The starting design is an antibody Fv that lies across the strands of a DUF2642 domain-containing protein from Bacillaceae.

Target: MTYSFLEEETIYNAMETNSSVSFYVFDHLALGETIITGKTIFIDYNNKHFRLVKDTTEEILYLPFSMISKITK

Starting design: VH: QVQLVQSGAEVKKPGASVKVSCRASGYIDKYDQIHWVRQAPGQGLEWMGWSMLKSGVTNYTQKFQGRVTLTTDTSINTAYMELSRLRPDDTAVYYCARQYDDIPGPPYLDPWGQGTLVTVSS VL: QSVLTQPPSASGSPGQSVTISCTGTSNEIGDGYVVSWYQHHPGKAPKLMIYEDSKRPSGVPDRFSGSKSGNTASLTVSGLQAEDEADYYCNSYLVLNTFVFGGGTKLTVL

Here is the predicted structure of the unmutated complex.
Amino acid sequence: MTYSFLEEETIYNAMETNSSVSFYVFDHLALGETIITGKTIFIDYNNKHFRLVKDTTEEILYLPFSMISKITK
Amino acid sequence: QVQLVQSGAEVKKPGASVKVSCRASGYIDKYDQIHWVRQAPGQGLEWMGWSMLKSGVTNYTQKFQGRVTLTTDTSINTAYMELSRLRPDDTAVYYCARQYDDIPGPPYLDPWGQGTLVTVSS
Amino acid sequence: QSVLTQPPSASGSPGQSVTISCTGTSNEIGDGYVVSWYQHHPGKAPKLMIYEDSKRPSGVPDRFSGSKSGNTASLTVSGLQAEDEADYYCNSYLVLNTFVFGGGTKLTVL
Repeated sequence: MTYSFLEEETIYNAMETNSSVSFYVFDHLALGETIITGKTIFIDYNNKHFRLVKDTTEEILYLPFSMISKITK
Repeated sequence: QVQLVQSGAEVKKPGASVKVSCRASGYIDKYDQIHWVRQAPGQGLEWMGWSMLKSGVTNYTQKFQGRVTLTTDTSINTAYMELSRLRPDDTAVYYCARQYDDIPGPPYLDPWGQGTLVTVSS
Repeated sequence: QSVLTQPPSASGSPGQSVTISCTGTSNEIGDGYVVSWYQHHPGKAPKLMIYEDSKRPSGVPDRFSGSKSGNTASLTVSGLQAEDEADYYCNSYLVLNTFVFGGGTKLTVL
């Protein structure tokens, strides 16, 4: 099982429970990780992305599964 | 139907500041972001940053973080871009554009303002 | 500063097809990124022609089509008309609500 399948299932479960979780997102341009905490409101399976509302700013992000290195509660 | 209308052309001397306005007409969601993009003569489009129109949250490229200030006035649905310590190579047309976040679809920039020419001449 | 690579110019005769390429790194274009295309006539606001790699907004003719393969996105304009003469920019949505543009392609209709 690739990390993308594990990430999809974890993201789906967080969305179904309306849970605020922390995502470790690797920013390839900054060559570093950013931690983003929020609630998943939609999963775009066709593009392998999900929509995350940040807890701090309510900014909606469109994040690819492939850039998520770690998910914590 | 959202429309973005920008303030008029400006002529500035080096070292001055300019503040460009971008007024949104129509319904603006609390999640909507206004992006700023400029085009110098003979050059392509250069992304500068964005602000959230309702909350005032901002983000800039590192190139502009020391000189650009993005602000909003939610009472009149207007975003502002102020660029300080102007140089002749800041001469450009400055555009605002709305990031449309159609859920579930990916974001894109639509609509765009008509552009504001800022000329910096010594 | 990151810039997607486009040919600086392209040309075709009326009725022909032209394809404009847009190439980035795997961190700019590829499976984790979504591409849009903008048409820009000088003196006017840029206009969205393609979003989500291949979708057309309402009002954009179906002779404009987009595709993506590997780290390259493509805009194809078929049935060229004089009004298609413009600058064309690809654009990739990066994480954290940032965008990167291509250098632009000047399309000339001969």

Numbering is sequential along each chain. Binder residues are marked heavy or light, and all others belong to the target. The heavy chain meets T57 through I60, covers F42 and pairs heavy D101 with R51. The light chain reaches I36, P64 and M67, and both chains touch Y62. All structures and outcomes here come from computed predictions rather than measurements. Each trial is compared with the reference, the best design so far.

Trial 1 combines heavy P107Q and light G32T, and predicted affinity decreases. The glutamine still touches Y62, while the threonine keeps a backbone hydrogen bond to H49 and adds contacts with P64, S66 and M67. These contacts do not explain the decline, though replacing proline or glycine can disturb a loop's preferred shape.

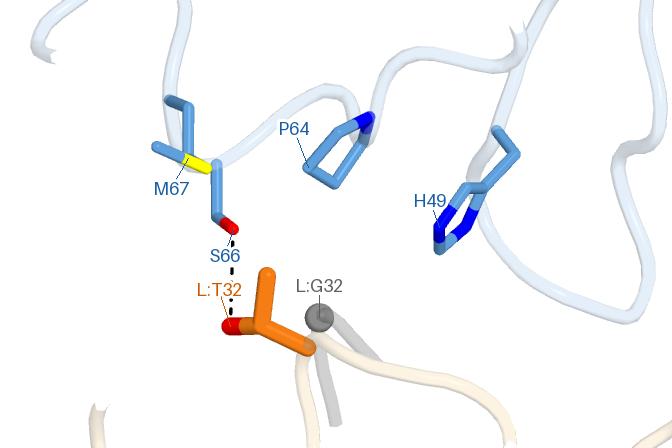
Light G32T is shown with the old residue in gray, the new in orange, and target H49, P64, S66 and M67 in blue. The close-ups each come from a single predicted structure, whose polar contacts are dashed; a bond that most other predictions lack is treated as absent in the text.

Trial 2, heavy W50K with heavy M52T, leaves predicted affinity about the same. Both original side chains rest against E59. The lysine now forms a salt bridge with it, but the shorter threonine hardly reaches it, so charge pairing may simply offset lost packing.

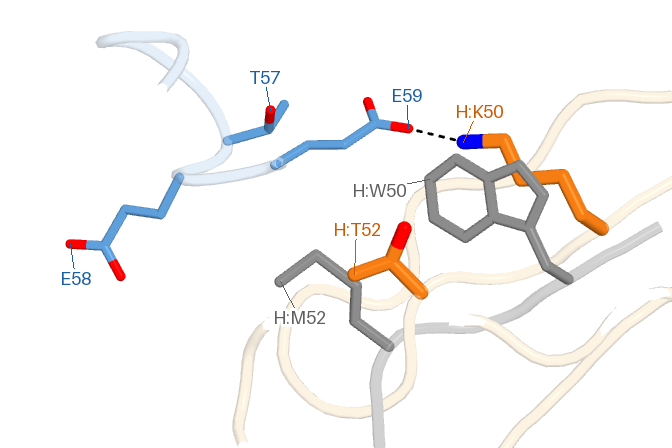
Heavy W50K and M52T appear beside target T57, E58 and E59.

In trial 3, light E28Y and light Y33H are predicted to strengthen binding greatly, and both enter the reference. The glutamate has no consistent partner, whereas the new tyrosine lies against H28. The histidine preserves contact with M67. Nearby, the backbone of light N27 gains a hydrogen bond to H28, and heavy W47 meets L29. Engaging this target loop plausibly explains the gain, though neither change is isolated here.

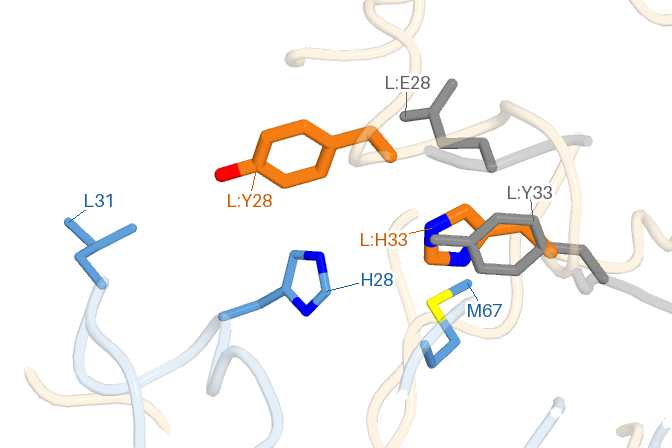
Light E28Y and Y33H are drawn with target H28, L31 and M67.

Trial 4 makes light Y28D and light V95Y, which are predicted to weaken binding. Where the valine touches M67, the tyrosine also reaches V25, D27 and L63, hydrogen bonding to D27. The aspartate, however, gives up the ring's contact with H28, and light N27 loses its bond there. The new contacts apparently do not repay those losses.

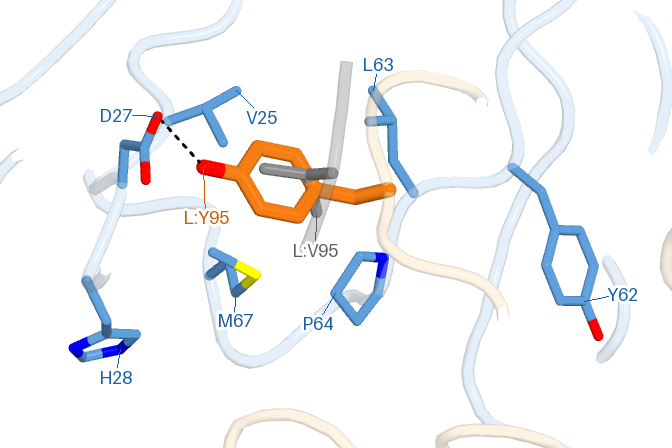
Light V95Y sits among target V25, D27, H28, L63 and M67.

With heavy P106L in trial 5, predicted affinity is essentially unchanged. Leucine keeps the proline's contact with Y62 and adds H49. The position seems to tolerate another aliphatic side chain, but the reference retains proline.

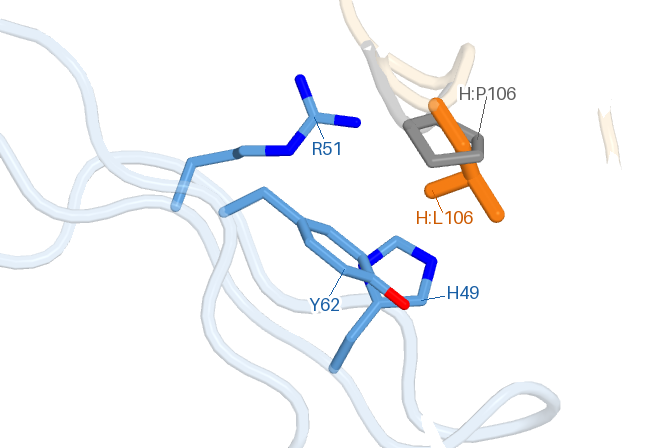
Heavy P106L is shown with target H49, R51 and Y62.

Trial 6 pairs light D31A with light L94F, and predicted affinity decreases. The aspartate only grazes S66 and M67, while the alanine's backbone bonds to S66. The phenylalanine extends the leucine's H28 contact to D27 and L29. Yet heavy W47 leaves L29 and light N27 loses its H28 bond, suggesting that the larger ring displaces its neighbors.

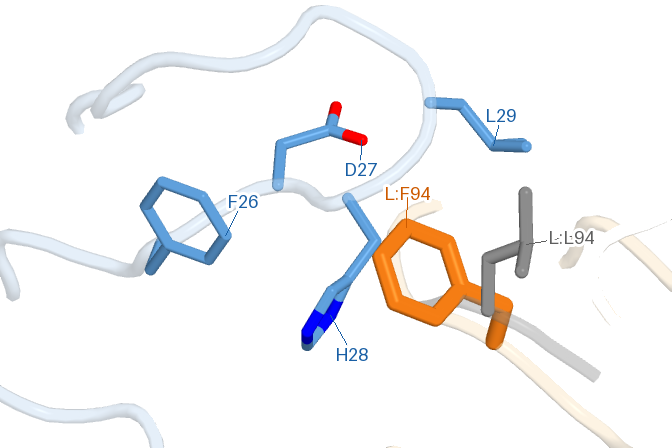
Light L94F appears beside target F26, D27, H28 and L29.

Light L96V, the only change in trial 7, is predicted to weaken binding. Leucine spans D27, I36 and L61, but valine, one carbon shorter, reaches only D27. Being hydrophobic is probably not enough here, since the side chain must also reach the two nonpolar strand residues.

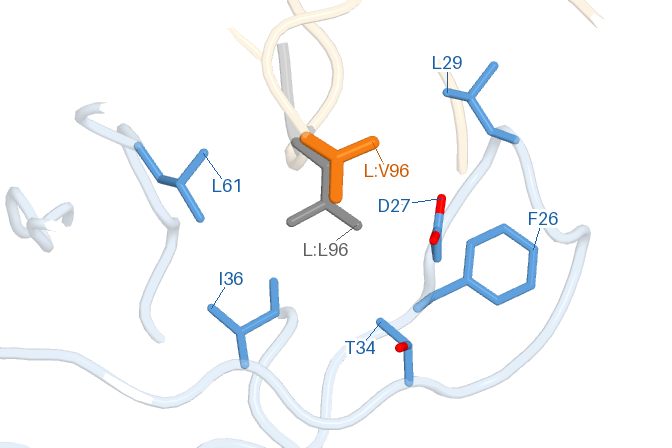
Light L96V is drawn with target D27, I36 and L61.

Trial 8 introduces heavy D101P and heavy D102V, lowering predicted affinity. Proline cannot keep the salt bridge from heavy D101 to R51. The valine replaces a marginal R51 contact with a backbone hydrogen bond, which seems a poor exchange for two negative charges beside an arginine.

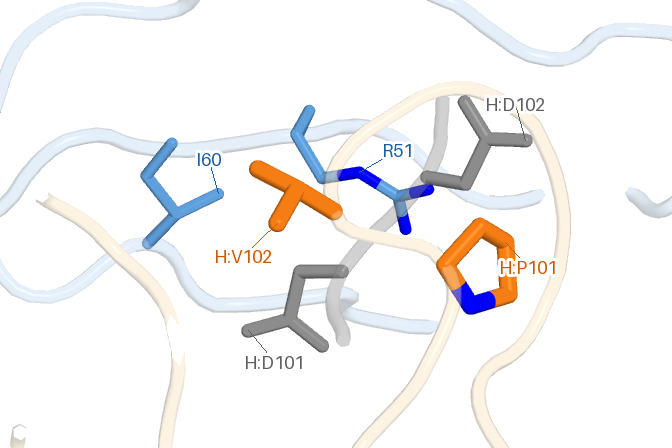
Heavy D101P and D102V are shown near target R51 and I60.

When trial 9 combines heavy Y108H and light V95Y, predicted affinity decreases sharply. Neither residue at heavy 108 makes a lasting target contact. The new tyrosine keeps M67 and adds P64, but light Y28 shifts from H28 to L29, and the light N27 bond and heavy W47 contact disappear. As in trial 4, bulk at light 95 may unsettle the fit around H28, although it is never tested alone.

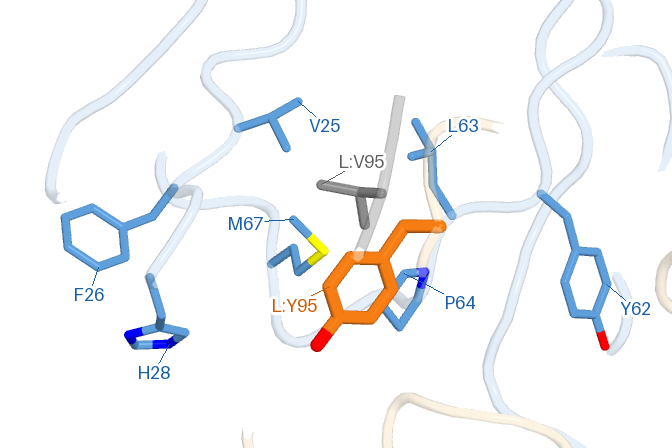
Light V95Y appears with target V25, H28, P64 and M67.

Trial 10 brings heavy Y31R and heavy Q99M, and predicted affinity increases, so both are carried forward. Arginine keeps the tyrosine's packing against I60 and adds a hydrogen bond to the backbone of E58. Its long, positive side chain plausibly suits this acidic stretch. Heavy 99 has no regular partner before or after, but could contribute indirectly.

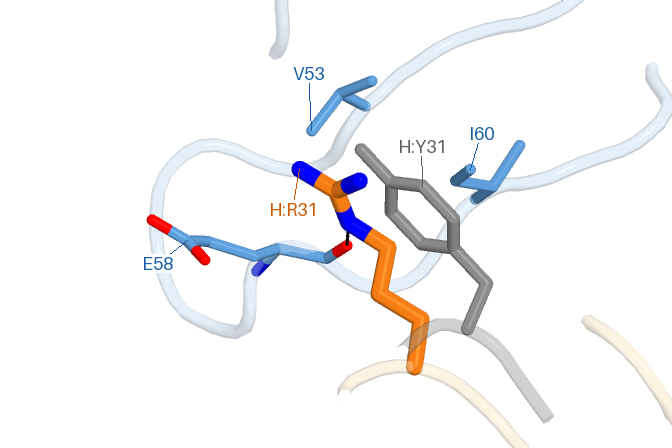
Heavy Y31R is shown beside target V53, E58 and I60.

In trial 11, heavy R31N and heavy Y100D are predicted to weaken binding. The shorter asparagine touches I60 but loses the bond to E58, consistent with a useful role for arginine. Heavy 100 stays off the target, though its change may also matter, and heavy P104 loses a backbone bond to H49.

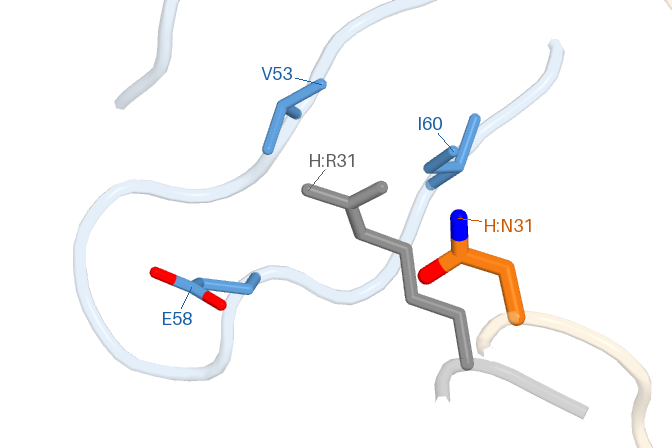
Heavy R31N is drawn with target V53, E58 and I60.

Trial 12 tests light H33Y alone, and predicted affinity holds about level. The restored tyrosine keeps M67 and adds packing and a hydrogen bond with H28, to no evident benefit. Histidine stays in the reference, and the similarity suggests that light E28Y supplies most of the gain in trial 3.

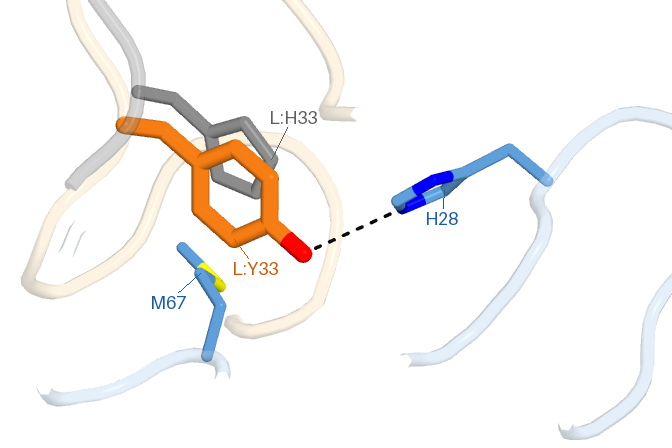
Light H33Y appears beside target H28 and M67.

Heavy M52Y and heavy P106Y, in trial 13, are predicted to weaken binding substantially. Heavy Y52 touches E59 as methionine does. Heavy Y106 trades contact with Y62 for hydrogen bonds to D44, N47 and H49, while heavy D101 loses its R51 salt bridge and heavy R31 its E58 bond. Since leucine is tolerated at heavy 106, the larger, polar ring may be rearranging the interface, though the other change could share the blame.

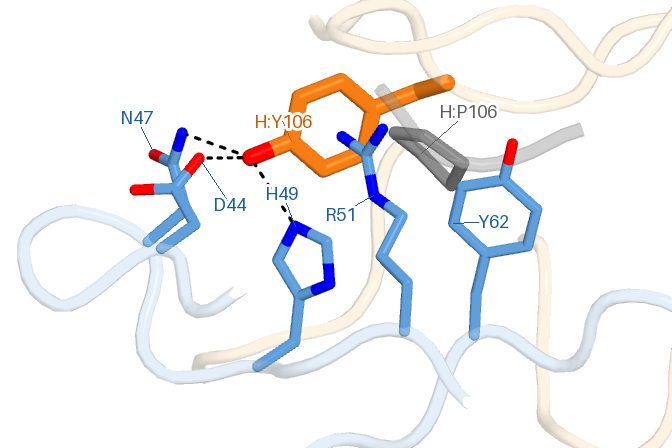
Heavy P106Y is shown among target D44, N47, H49, R51 and Y62.

Trial 14 makes light Y93I, which is predicted to strengthen binding and joins the reference. Both side chains lie against Y62, so the local contact does not explain the gain. A smaller residue may let the antibody settle differently: heavy T61 now meets L29, heavy I103 meets I41 and light N27 meets M67, while heavy W50 leaves E59 and heavy P106 leaves Y62.

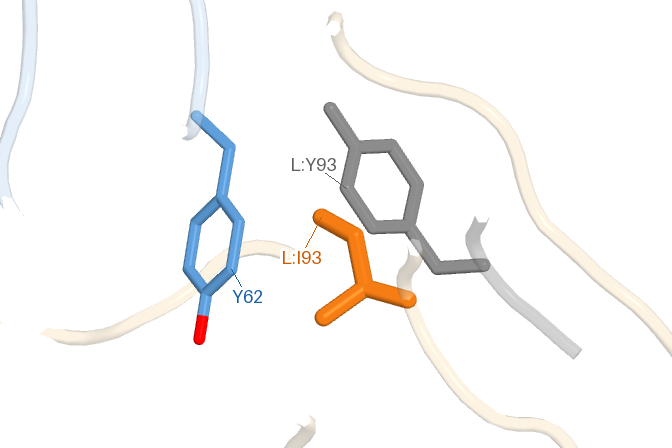
Light Y93I is drawn against target Y62.

With light H33Y and light E52N in trial 15, predicted affinity falls steeply. Asparagine keeps the hydrogen bond to N47 and removes a negative charge near D44, which would ordinarily seem helpful. However, the tyrosine retains M67 without the histidine's P64 contact, and backbone bonds from light D31 to S66 and light G32 to Y62 are lost. This light-chain loop may be less well seated, through either change or both.

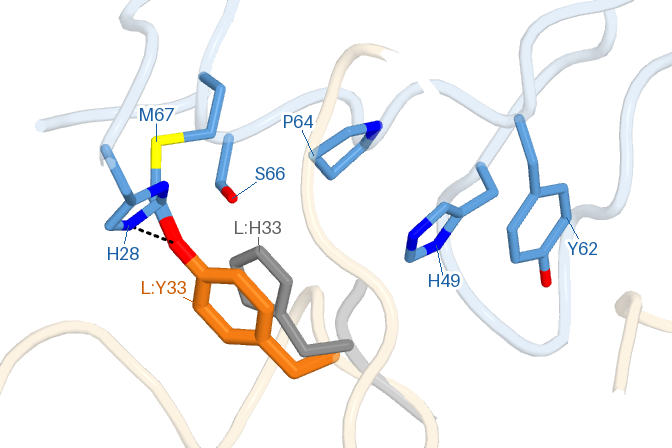
Light H33Y appears with target Y62, P64, S66 and M67.

Trial 16, heavy P104L with light N27G, makes little difference to predicted affinity, and the reference stands. Leucine covers F42 as proline does. Glycine gives up M67 but keeps the H28 hydrogen bond, which uses the binder's backbone and so can survive the loss of a side chain.

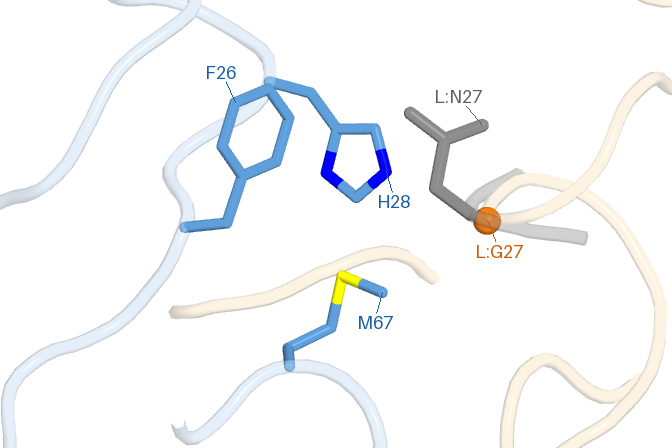
Light N27G is shown near target F26, H28 and M67.

Trial 17 combines heavy R31N and light H33Y, and predicted affinity decreases. Asparagine again keeps I60 without the E58 bond, and the tyrosine loses the histidine's hold on P64 and M67. Either loss could matter, and the tolerance seen in trial 12 may not carry over to a reference containing light I93.

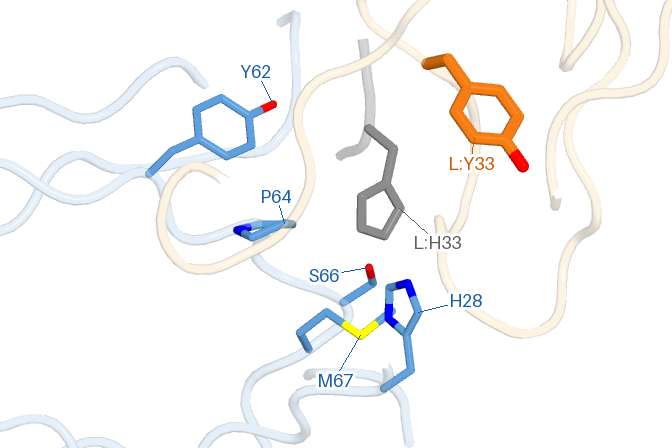
Light H33Y is drawn with target H28, P64 and M67.

The best design comes from trial 14 and carries heavy Y31R and Q99M with light E28Y, Y33H and Y93I. Its interface is modelled with confidence, and its predicted affinity is far above that of the start.

Final design: VH: QVQLVQSGAEVKKPGASVKVSCRASGYIDKRDQIHWVRQAPGQGLEWMGWSMLKSGVTNYTQKFQGRVTLTTDTSINTAYMELSRLRPDDTAVYYCARMYDDIPGPPYLDPWGQGTLVTVSS VL: QSVLTQPPSASGSPGQSVTISCTGTSNYIGDGHVVSWYQHHPGKAPKLMIYEDSKRPSGVPDRFSGSKSGNTASLTVSGLQAEDEADYYCNSILVLNTFVFGGGTKLTVL

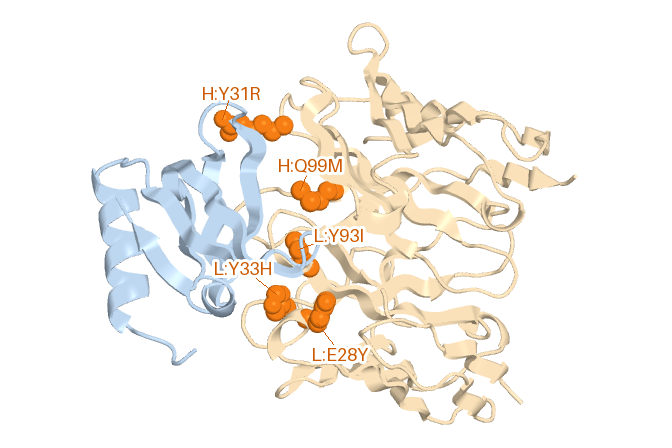
The whole complex shows the target in pale blue and the binder in pale orange, with changed side chains as orange spheres.

For this target, the predictions favor a binder that holds the H28 and L29 loop while staying seated on the strands. On the light chain, that suggests an aromatic ring at 28 against H28, isoleucine rather than tyrosine at 93 against Y62, leucine at 96 to reach I36 and L61, and histidine at 33 beside P64 and M67. On the heavy chain, they favor an acid at 101 for R51, a long hydrogen-bond donor such as arginine at 31 for the E58 backbone, and continued nonpolar cover over F42. Several of these preferences are inferred from paired changes.

The predictions argue against shortening light 96, removing the acids beside R51, or placing large rings at light 94, light 95 or heavy 106. Those rings gain contacts of their own, but the designs carrying them lose established ones elsewhere and are predicted to bind more weakly.